The target is a head-tail adaptor protein.

Target sequence: MRTNGTFEYKPVGSVQTDPKTGFAIPNDKAPFLQGCECQIDKSIPAKQVVGTDGQIYAYTYDVFIPKYFDGVLAIGCTVRITSEDGGIDEFVVSGVDNMNRKYIEIWG

Starting nanobody, numbered sequentially along its chain: EVQLQASGGGLVQAGGSLRLSCAASRSTGTIYLMGWYRQAPGKQRELVASITDSGFAYYPDSVKGRFAISRDNAENTVYLQMNSLKPEDTAVYYCNTNVFNRGQFWGQGTQVTVSS

The predicted pose of the binder on its target:
């Protein structure tokens, strides 16, 4: 798999604790966890897909992650992507496909 | 406006080392991403190394293991340590930043020449 960038992420349901105070860190202030190299496909305009429930879902980013990545990615994770062209952006994962033998796919 | 000042280039023998630095102006907002790119005559500009504000560094295979990027967030300064230099590393090296809500900014470039 040819990569063109990297990602970082915040897992869903993970509560981080400030070691100085013992209080939970709000998720929007929690540090990103390191991801890995990935392939980032950006669609302008955003692509639309019909879900199995008949509803229309839209996404801008489709990200392919090597199977060696061992972290937890789920719908609702915040992902930050960095591309080789100097772009950086964030999205919330709206879908995950990890049944492929070669890569994990996320989109949002 | 973000201004970037790169330094540290020059002429070096193959196998040698150089250290580049690039400081962003003090009026800069949050710098999400800092990096180094290079362009040789007749070639497209290519990423050499990048590093996020959280410290996650990325390198293409052509330099992995030979170059190291680091940043000083307090000084808005990025560094590139270049070791085991090869003639094919000869290029103009540009620093780049991506700043929250303001986009990308580019330095003027510094020449690196590696002789055989």
């Amino acid at each position: 798999m040819r990569t063109n960038g990297t990602f970082e992420y915040k897992p869903v349901g993970s509560v981080q604790t400030d070691p100085k105070t013992g209080f939970a860190i709000p998720n929007d202030k929690a540090p990103f966890l390191q991801g890995c190299e990935c392939q980032i496909d950006k669609s302008i305009p955003a692509k639309q897909v019909v879900g199995t429930d008949g509803q229309i879902y839209a996404y801008t980013y489709d990200v392919f992650i090597p199977k060696y990545f061992d972290g937890v990615l789920a719908i609702g994770c915040t992902v930050r992507i960095t591309s080789e062209d100097g772009g950086i952006d964030e999205f919330v994962v709206s879908g995950v496909d990890n049944m492929n033998r070669k890569y994990i796919e996320i989109w949002g | 406006e973000v201004q970037l000042q790169a330094s540290g280039g020059g002429l070096v023998q193959a196998g040698g080392s150089l250290r580049l630095s690039c400081a962003a102006s003090r009026s800069t907002g949050t710098i999400y991403l800092m990096g180094w790119y290079r362009q040789a005559p007749g070639k497209q500009r290519e990423l050499v190394a990048s590093i996020t504000d959280s410290g996650f560094a990325y390198y293409p295979d052509s330099v992995k293991g030979r170059f190291a990027i680091s940043r000083d967030n307090a000084e808005n300064t990025v560094y590139l340590q270049m070791n085991s230099l090869k003639p094919e590393d000869t290029a103009v090296y540009y620093c780049n930043t991506n700043v929250f809500n303001r986009g990308q900014f580019w330095g003027q470039g510094t020449q690196v020449t590696v002789s055989s």

All structures and binding effects here are computed rather than measured.

## Variant 1

Problem: Phe56, in the binder's CDR2, packs against target Thr6, Glu8, Gln34, Gly35 and Cys36. Is F56Y neutral for binding?

Solution: No, it is predicted to be strongly detrimental, with no reliable binding pose. The added hydroxyl may lack room or a polar partner. The starting design remains the reference.

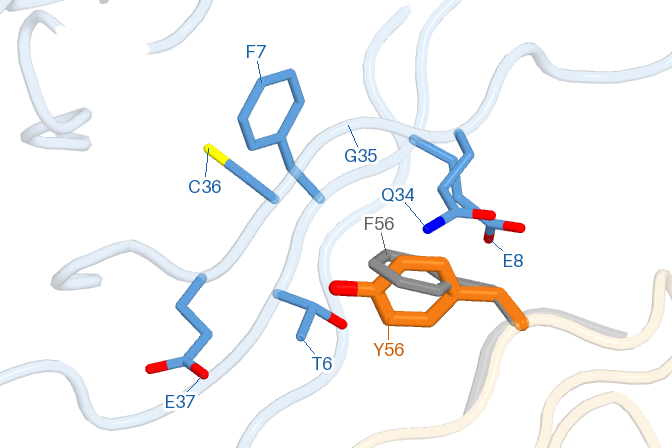
F56Y near target Thr6, Glu8 and Gln34, with the old side chain gray, the new one orange and target residues blue. Throughout, dashed lines are the polar contacts of just the one model drawn; the text goes by what most predictions agree on, which may be fewer bonds.

## Variant 2

Problem: CDR2's Tyr58 touches target Thr6, Glu37 and Glu84, hydrogen-bonding to the last. Is Y58L worth synthesizing for tighter binding?

Solution: Likely yes: predicted binding improves, and this becomes the reference. Leu58 keeps only Thr6 and Glu37. Binder Tyr32 gains target Glu8 and Arg80, and binder Leu33 gains Ile88, while binder Asp53 loses its salt bridge to Arg80. A smaller side chain may let the nanobody settle differently.

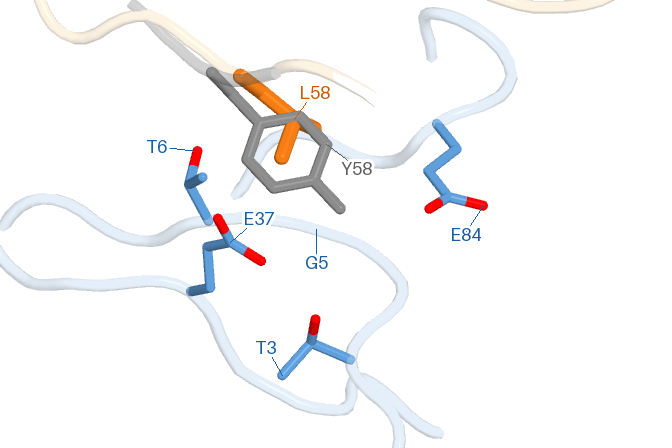
Y58L near target Thr6, Glu37 and Glu84.

## Variant 3

Problem: Binder Ser54 hydrogen-bonds to target Glu8, Leu58 contacts Thr6 and Glu37, and CDR3's Gln104 rests on Gly86. Do S54K, L58H and Q104L together compromise binding?

Solution: Yes, severely in the prediction, which yields no dependable pose. Blame cannot be assigned to any one mutation.

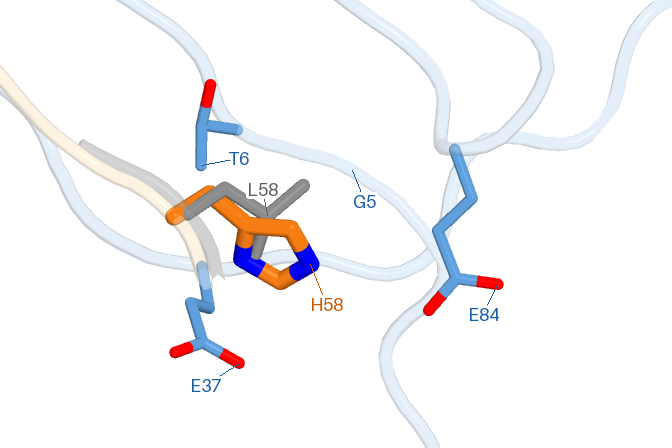
L58H near target Thr6, Glu37 and Glu84.

## Variant 4

Problem: CDR1's Tyr32 contacts target Glu8, Arg80 and Ile88, binder Ser54 bonds to Glu8, and CDR3's Val99 grazes Ile88. Is combining Y32S, S54D and V99P neutral?

Solution: No, modelled binding is far worse, with no clear pose. Asp54 might repel Glu8, or proline might distort CDR3, but neither is tested alone.

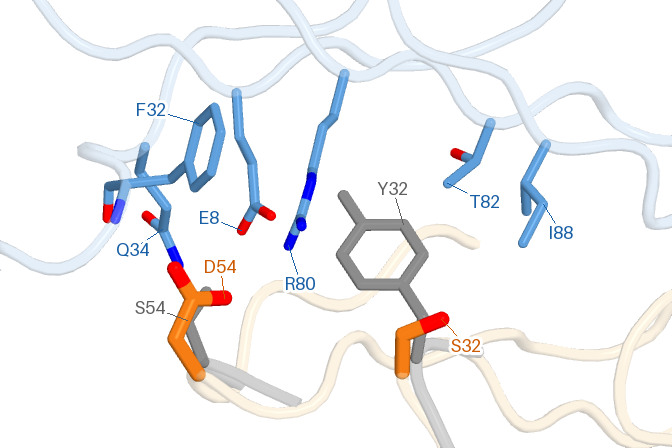
Y32S and S54D near target Glu8, Arg80 and Ile88.

## Variant 5

Problem: Binder Ser54 hydrogen-bonds to target Glu8. Is S54T worth making?

Solution: No, it is expected to bind worse. Thr54 keeps the bond, and binder Asp53 and Leu58 regain Arg80 and Glu84, respectively. However, the contacts that binder Tyr32 and Leu33 gained with Y58L disappear. The branched side chain may shift the fit.

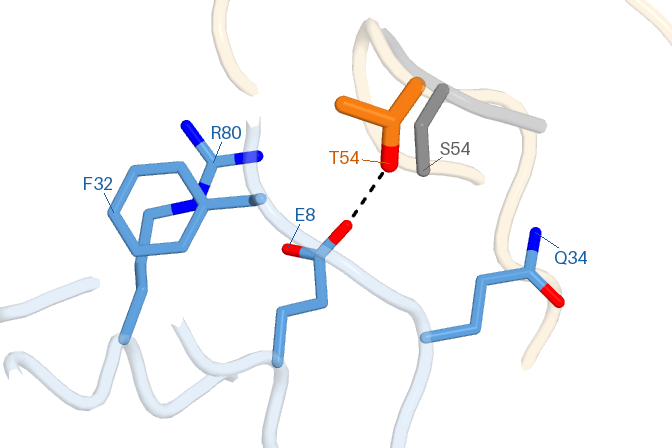
S54T near target Glu8, Phe32 and Gln34.

## Variant 6

Problem: Binder Tyr32 touches target Glu8, Arg80 and Ile88, Ser54 bonds to Glu8, and Phe56 covers Thr6, Glu8 and Gln34 through Cys36. Do Y32E, S54R and F56L compromise binding?

Solution: They don't; they strengthen predicted binding and join Y58L in the new reference. Arg54 packs against target Glu8 and Phe32, hydrogen-bonds to Phe32's backbone, and bonds to Gln34 through its own backbone. Leu56 keeps phenylalanine's partners, while Glu32 retains only Ile88.

Binder Asp53 recovers its Arg80 salt bridge and Leu58 reaches Glu84, although Leu33 loses Ile88 and Phe100 loses Arg80. Arginine's reach and positive charge plausibly suit the area around Glu8, but the credit belongs to the trio.

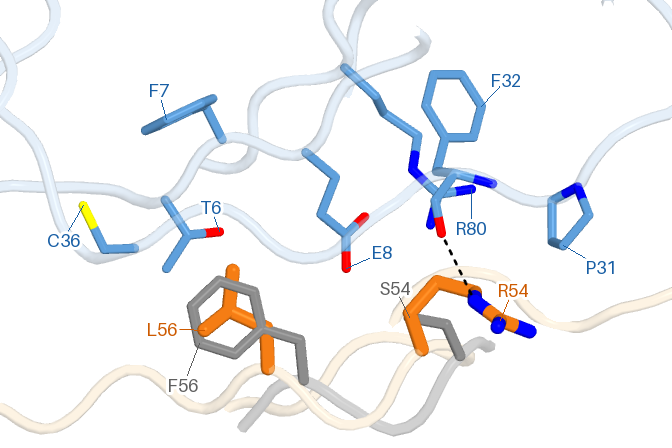
F56L and S54R near target Thr6, Glu8 and Phe32.

## Variant 7

Problem: CDR2's Asp53 pairs with target Arg80, Leu56 covers the patch around Gly35, and CDR3's Phe100 lies on Ile88, Asp89 and Glu90. Are D53Y, L56T and F100H collectively neutral?

Solution: No, they are predicted to be very harmful, leaving no credible pose. Losing the charge pair or nonpolar packing could each contribute.

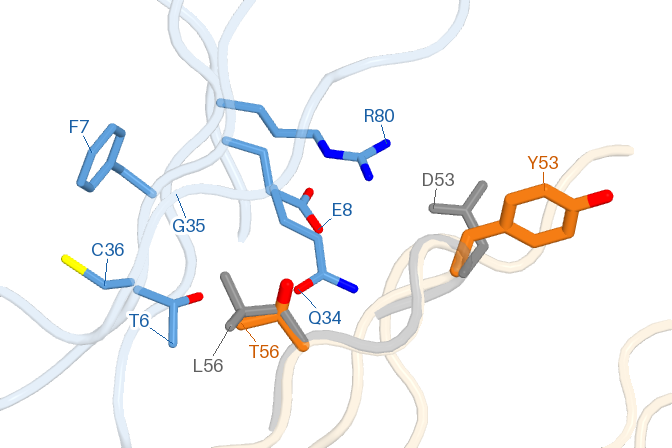
L56T and D53Y near target Thr6, Glu8 and Arg80.

## Variant 8

Problem: Binder Asp53 forms a salt bridge with target Arg80 but sits near the like-charged Glu8. Is D53H worth synthesizing?

Solution: No, predicted binding drops sharply and the pose is unresolved. Histidine removes the negative charge and adds bulk, either of which could suit Arg80 poorly.

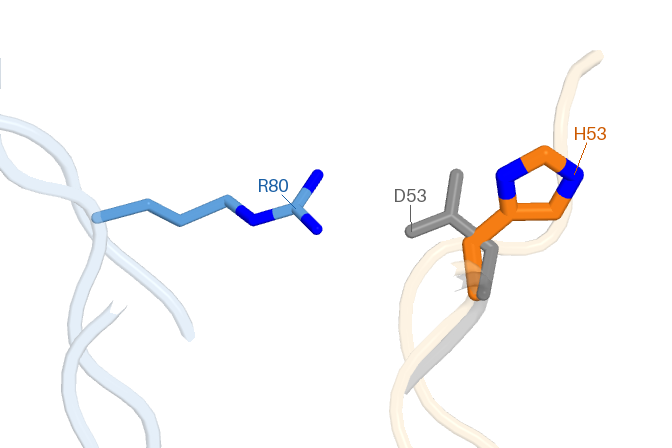
D53H near target Arg80.

## Variant 9

Problem: CDR2's Gly55 only brushes target Gln34. Does G55H compromise binding?

Solution: Yes, heavily, according to the model, which finds no convincing pose. So light a contact doesn't explain this; the loop may need glycine's backbone freedom.

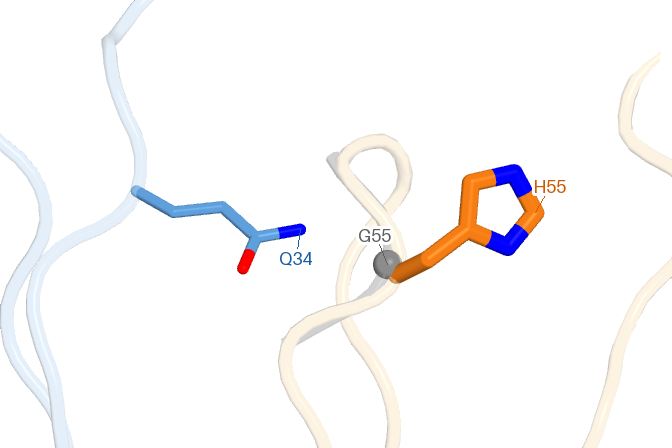
G55H near target Gln34.

## Variant 10

Problem: CDR2's Thr52 hydrogen-bonds to target Glu8, Gly55 skims Gln34, and Phe100 contacts Ile88 through Glu90. Is combining T52R, G55K and F100H neutral?

Solution: No, the computed effect is highly detrimental, with no reliable pose. Losing Gly55 is one suspect, given G55H.

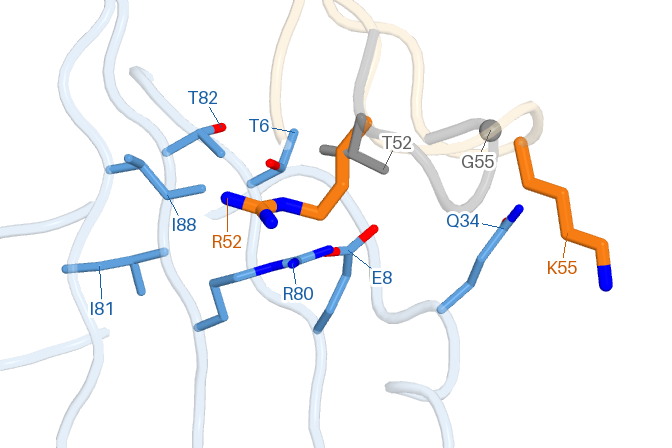
T52R and G55K near target Glu8, Gln34 and Arg80.

## Variant 11

Problem: Binder Asp53 lies between attraction to target Arg80 and repulsion from Glu8. Is D53S worth making?

Solution: No, it is predicted to bind far worse, without a settled pose. Serine is small, so bulk alone cannot explain the losses here. This reference probably needs the carboxylate, even though Variant 2 improved without the salt bridge.

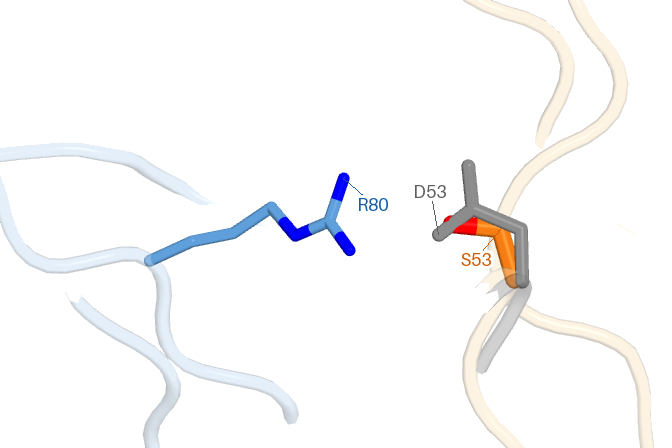
D53S near target Arg80.

## Variant 12

Problem: Binder Leu56 nestles against target Thr6, Glu8 and Gln34 through Cys36. Does L56W compromise binding?

Solution: Yes, modelled binding suffers greatly, and no trustworthy pose emerges. With leucine and phenylalanine accommodated but tyrosine and tryptophan disfavored, the site appears to have a size limit.

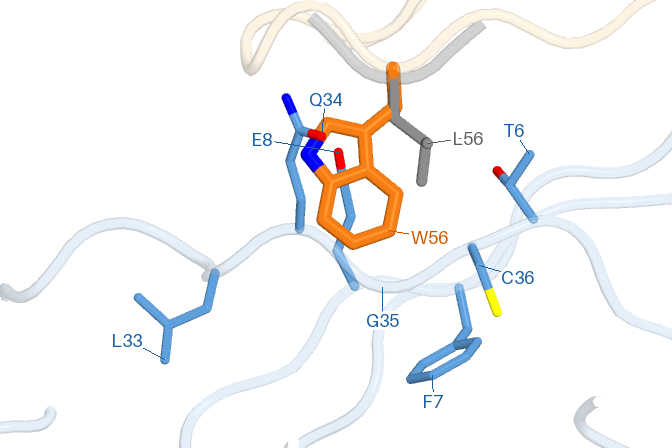
L56W near target Thr6, Gln34 and Gly35.

## Variant 13

Problem: Binder Thr52 both touches and hydrogen-bonds to target Glu8. Is T52R alone neutral?

Solution: No, it is predicted to be very damaging, with no clear pose. Although its charge complements Glu8, arginine probably lacks room and may repel target Arg80. This mutation could suffice to explain Variant 10.

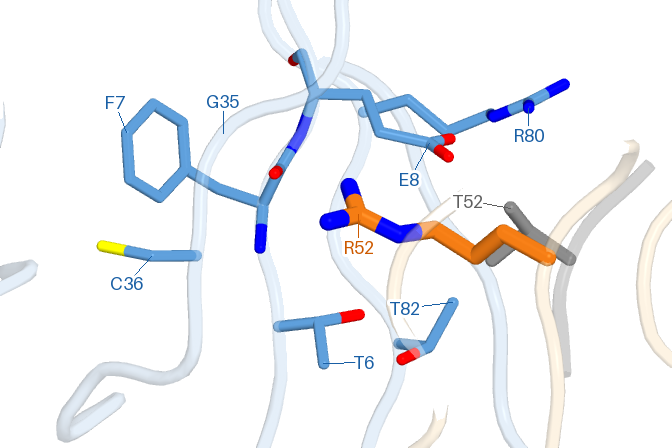
T52R near target Glu8, Arg80 and Thr82.

## Variant 14

Problem: CDR1's Leu33 packs against target Thr82 and Gly86, Leu56 covers the Gly35 patch, and CDR3's Asn101 has no consistent partner. Is a variant with L33Y, L56F and N101G worth synthesizing?

Solution: No, expected binding is much poorer, and no dependable pose is found. Earlier references accommodated Phe56, so suspicion leans toward the other mutations, without proof.

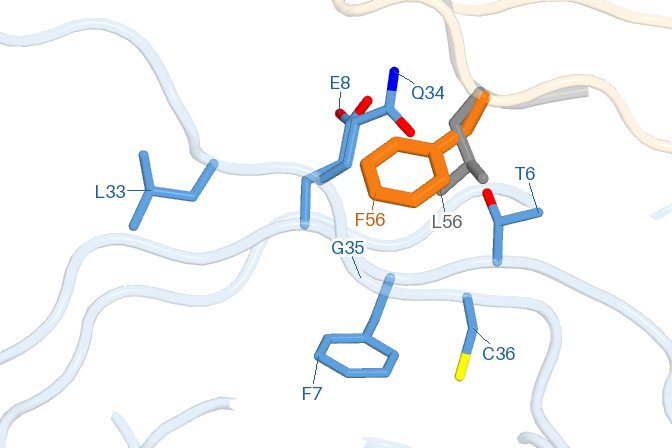
L56F near target Thr6, Glu8 and Gln34.

## Variant 15

Problem: Binder Asp53 pairs with target Arg80, Gly55 grazes Gln34, and Phe100 rests on Ile88 through Glu90. Do D53I, G55F and F100R compromise binding?

Solution: Yes, drastically in the prediction, with no credible pose. Asp53 and Gly55 each proved sensitive alone, so little can be inferred about Arg100.

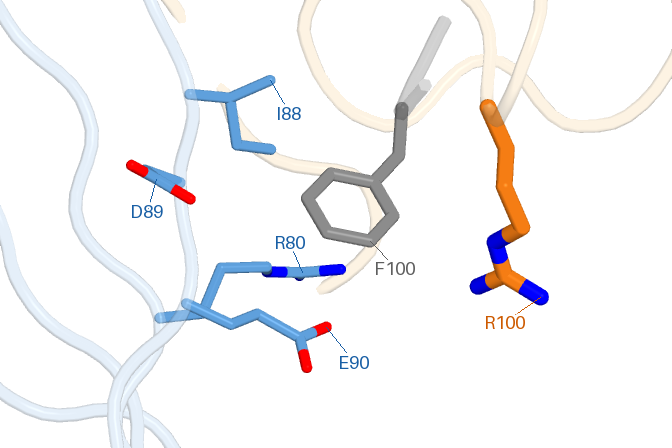
F100R near target Arg80, Ile88, Asp89 and Glu90.

## Variant 16

Problem: Binder Leu33 sits against target Thr82 and Gly86. Is L33F neutral?

Solution: No, computed binding is far worse and the pose uncertain. A rigid ring may not fit so close to the target's strands, which could also apply to L33Y.

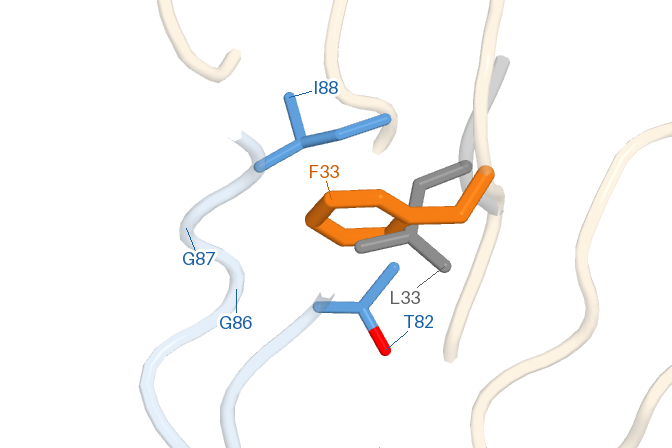
L33F near target Thr82, Gly86 and Ile88.

## Variant 17

Problem: Binder Gly55 brushes target Gln34, CDR3's Asn98 hydrogen-bonds to Gly86's backbone and touches Ile88, and Phe100 covers Ile88 through Glu90. Is combining G55D, N98K and F100Y worthwhile for tighter binding?

Solution: No, predicted binding falls steeply, with no convincing pose. Losing glycine or asparagine's backbone bond might be responsible; the effects cannot be separated.

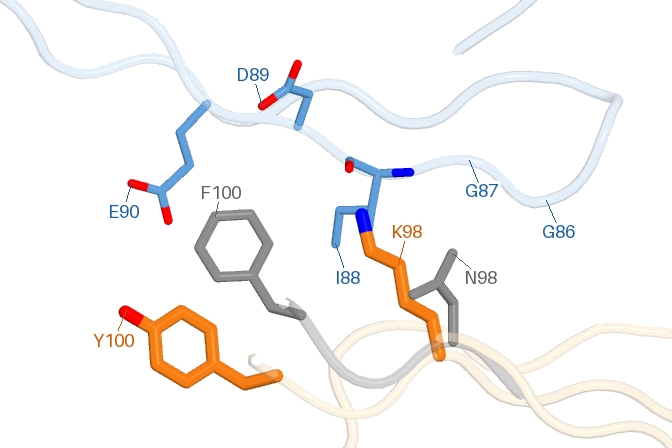
N98K and F100Y near target Gly86, Ile88 and Glu90.

## What this target wants

The best design is Variant 6, carrying Y32E, S54R, F56L and Y58L. It is predicted to bind far better than the start, with moderate confidence in its interface.

Final sequence: EVQLQASGGGLVQAGGSLRLSCAASRSTGTIELMGWYRQAPGKQRELVASITDRGLALYPDSVKGRFAISRDNAENTVYLQMNSLKPEDTAVYYCNTNVFNRGQFWGQGTQVTVSS

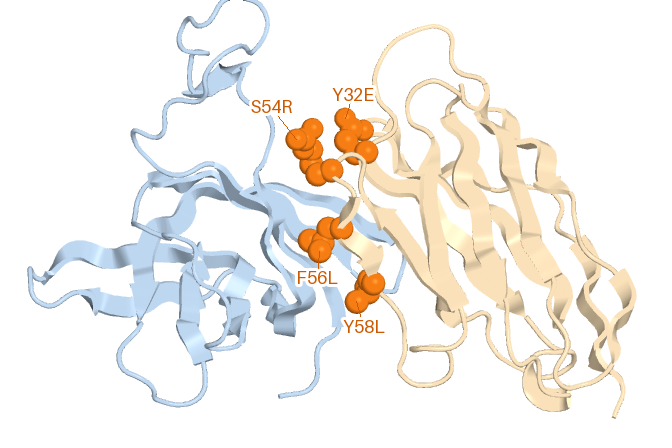
The final complex, with the target pale blue, the binder pale orange and the mutated side chains as orange spheres.

The predictions favor a closely fitted CDR2 against the target's strands. In the binder, that means compact Thr52 bonding to Glu8, acidic Asp53 facing Arg80, glycine at 55, and moderately sized nonpolar residues at 56 and 58, both over Thr6. Arg54, reaching target Phe32, is favored alongside Glu32 and Leu56, though none is tested alone.

Binder Leu33, Asn98 and Phe100 cover target Thr82 and the stretch from Gly86 to Glu90. Binder Tyr37 and Gln104 add hydrogen bonds to the backbone around Glu84 to Gly86, while framework Leu47 touches Glu84 and Lys64 pairs with Glu37. Of these, only Leu33 is probed individually.

The predictions disfavor aromatic rings at binder position 33, tyrosine or tryptophan at 56, arginine at 52, threonine at 54, and replacing Asp53 or Gly55. Added bulk seems useful only where it has room to reach a partner.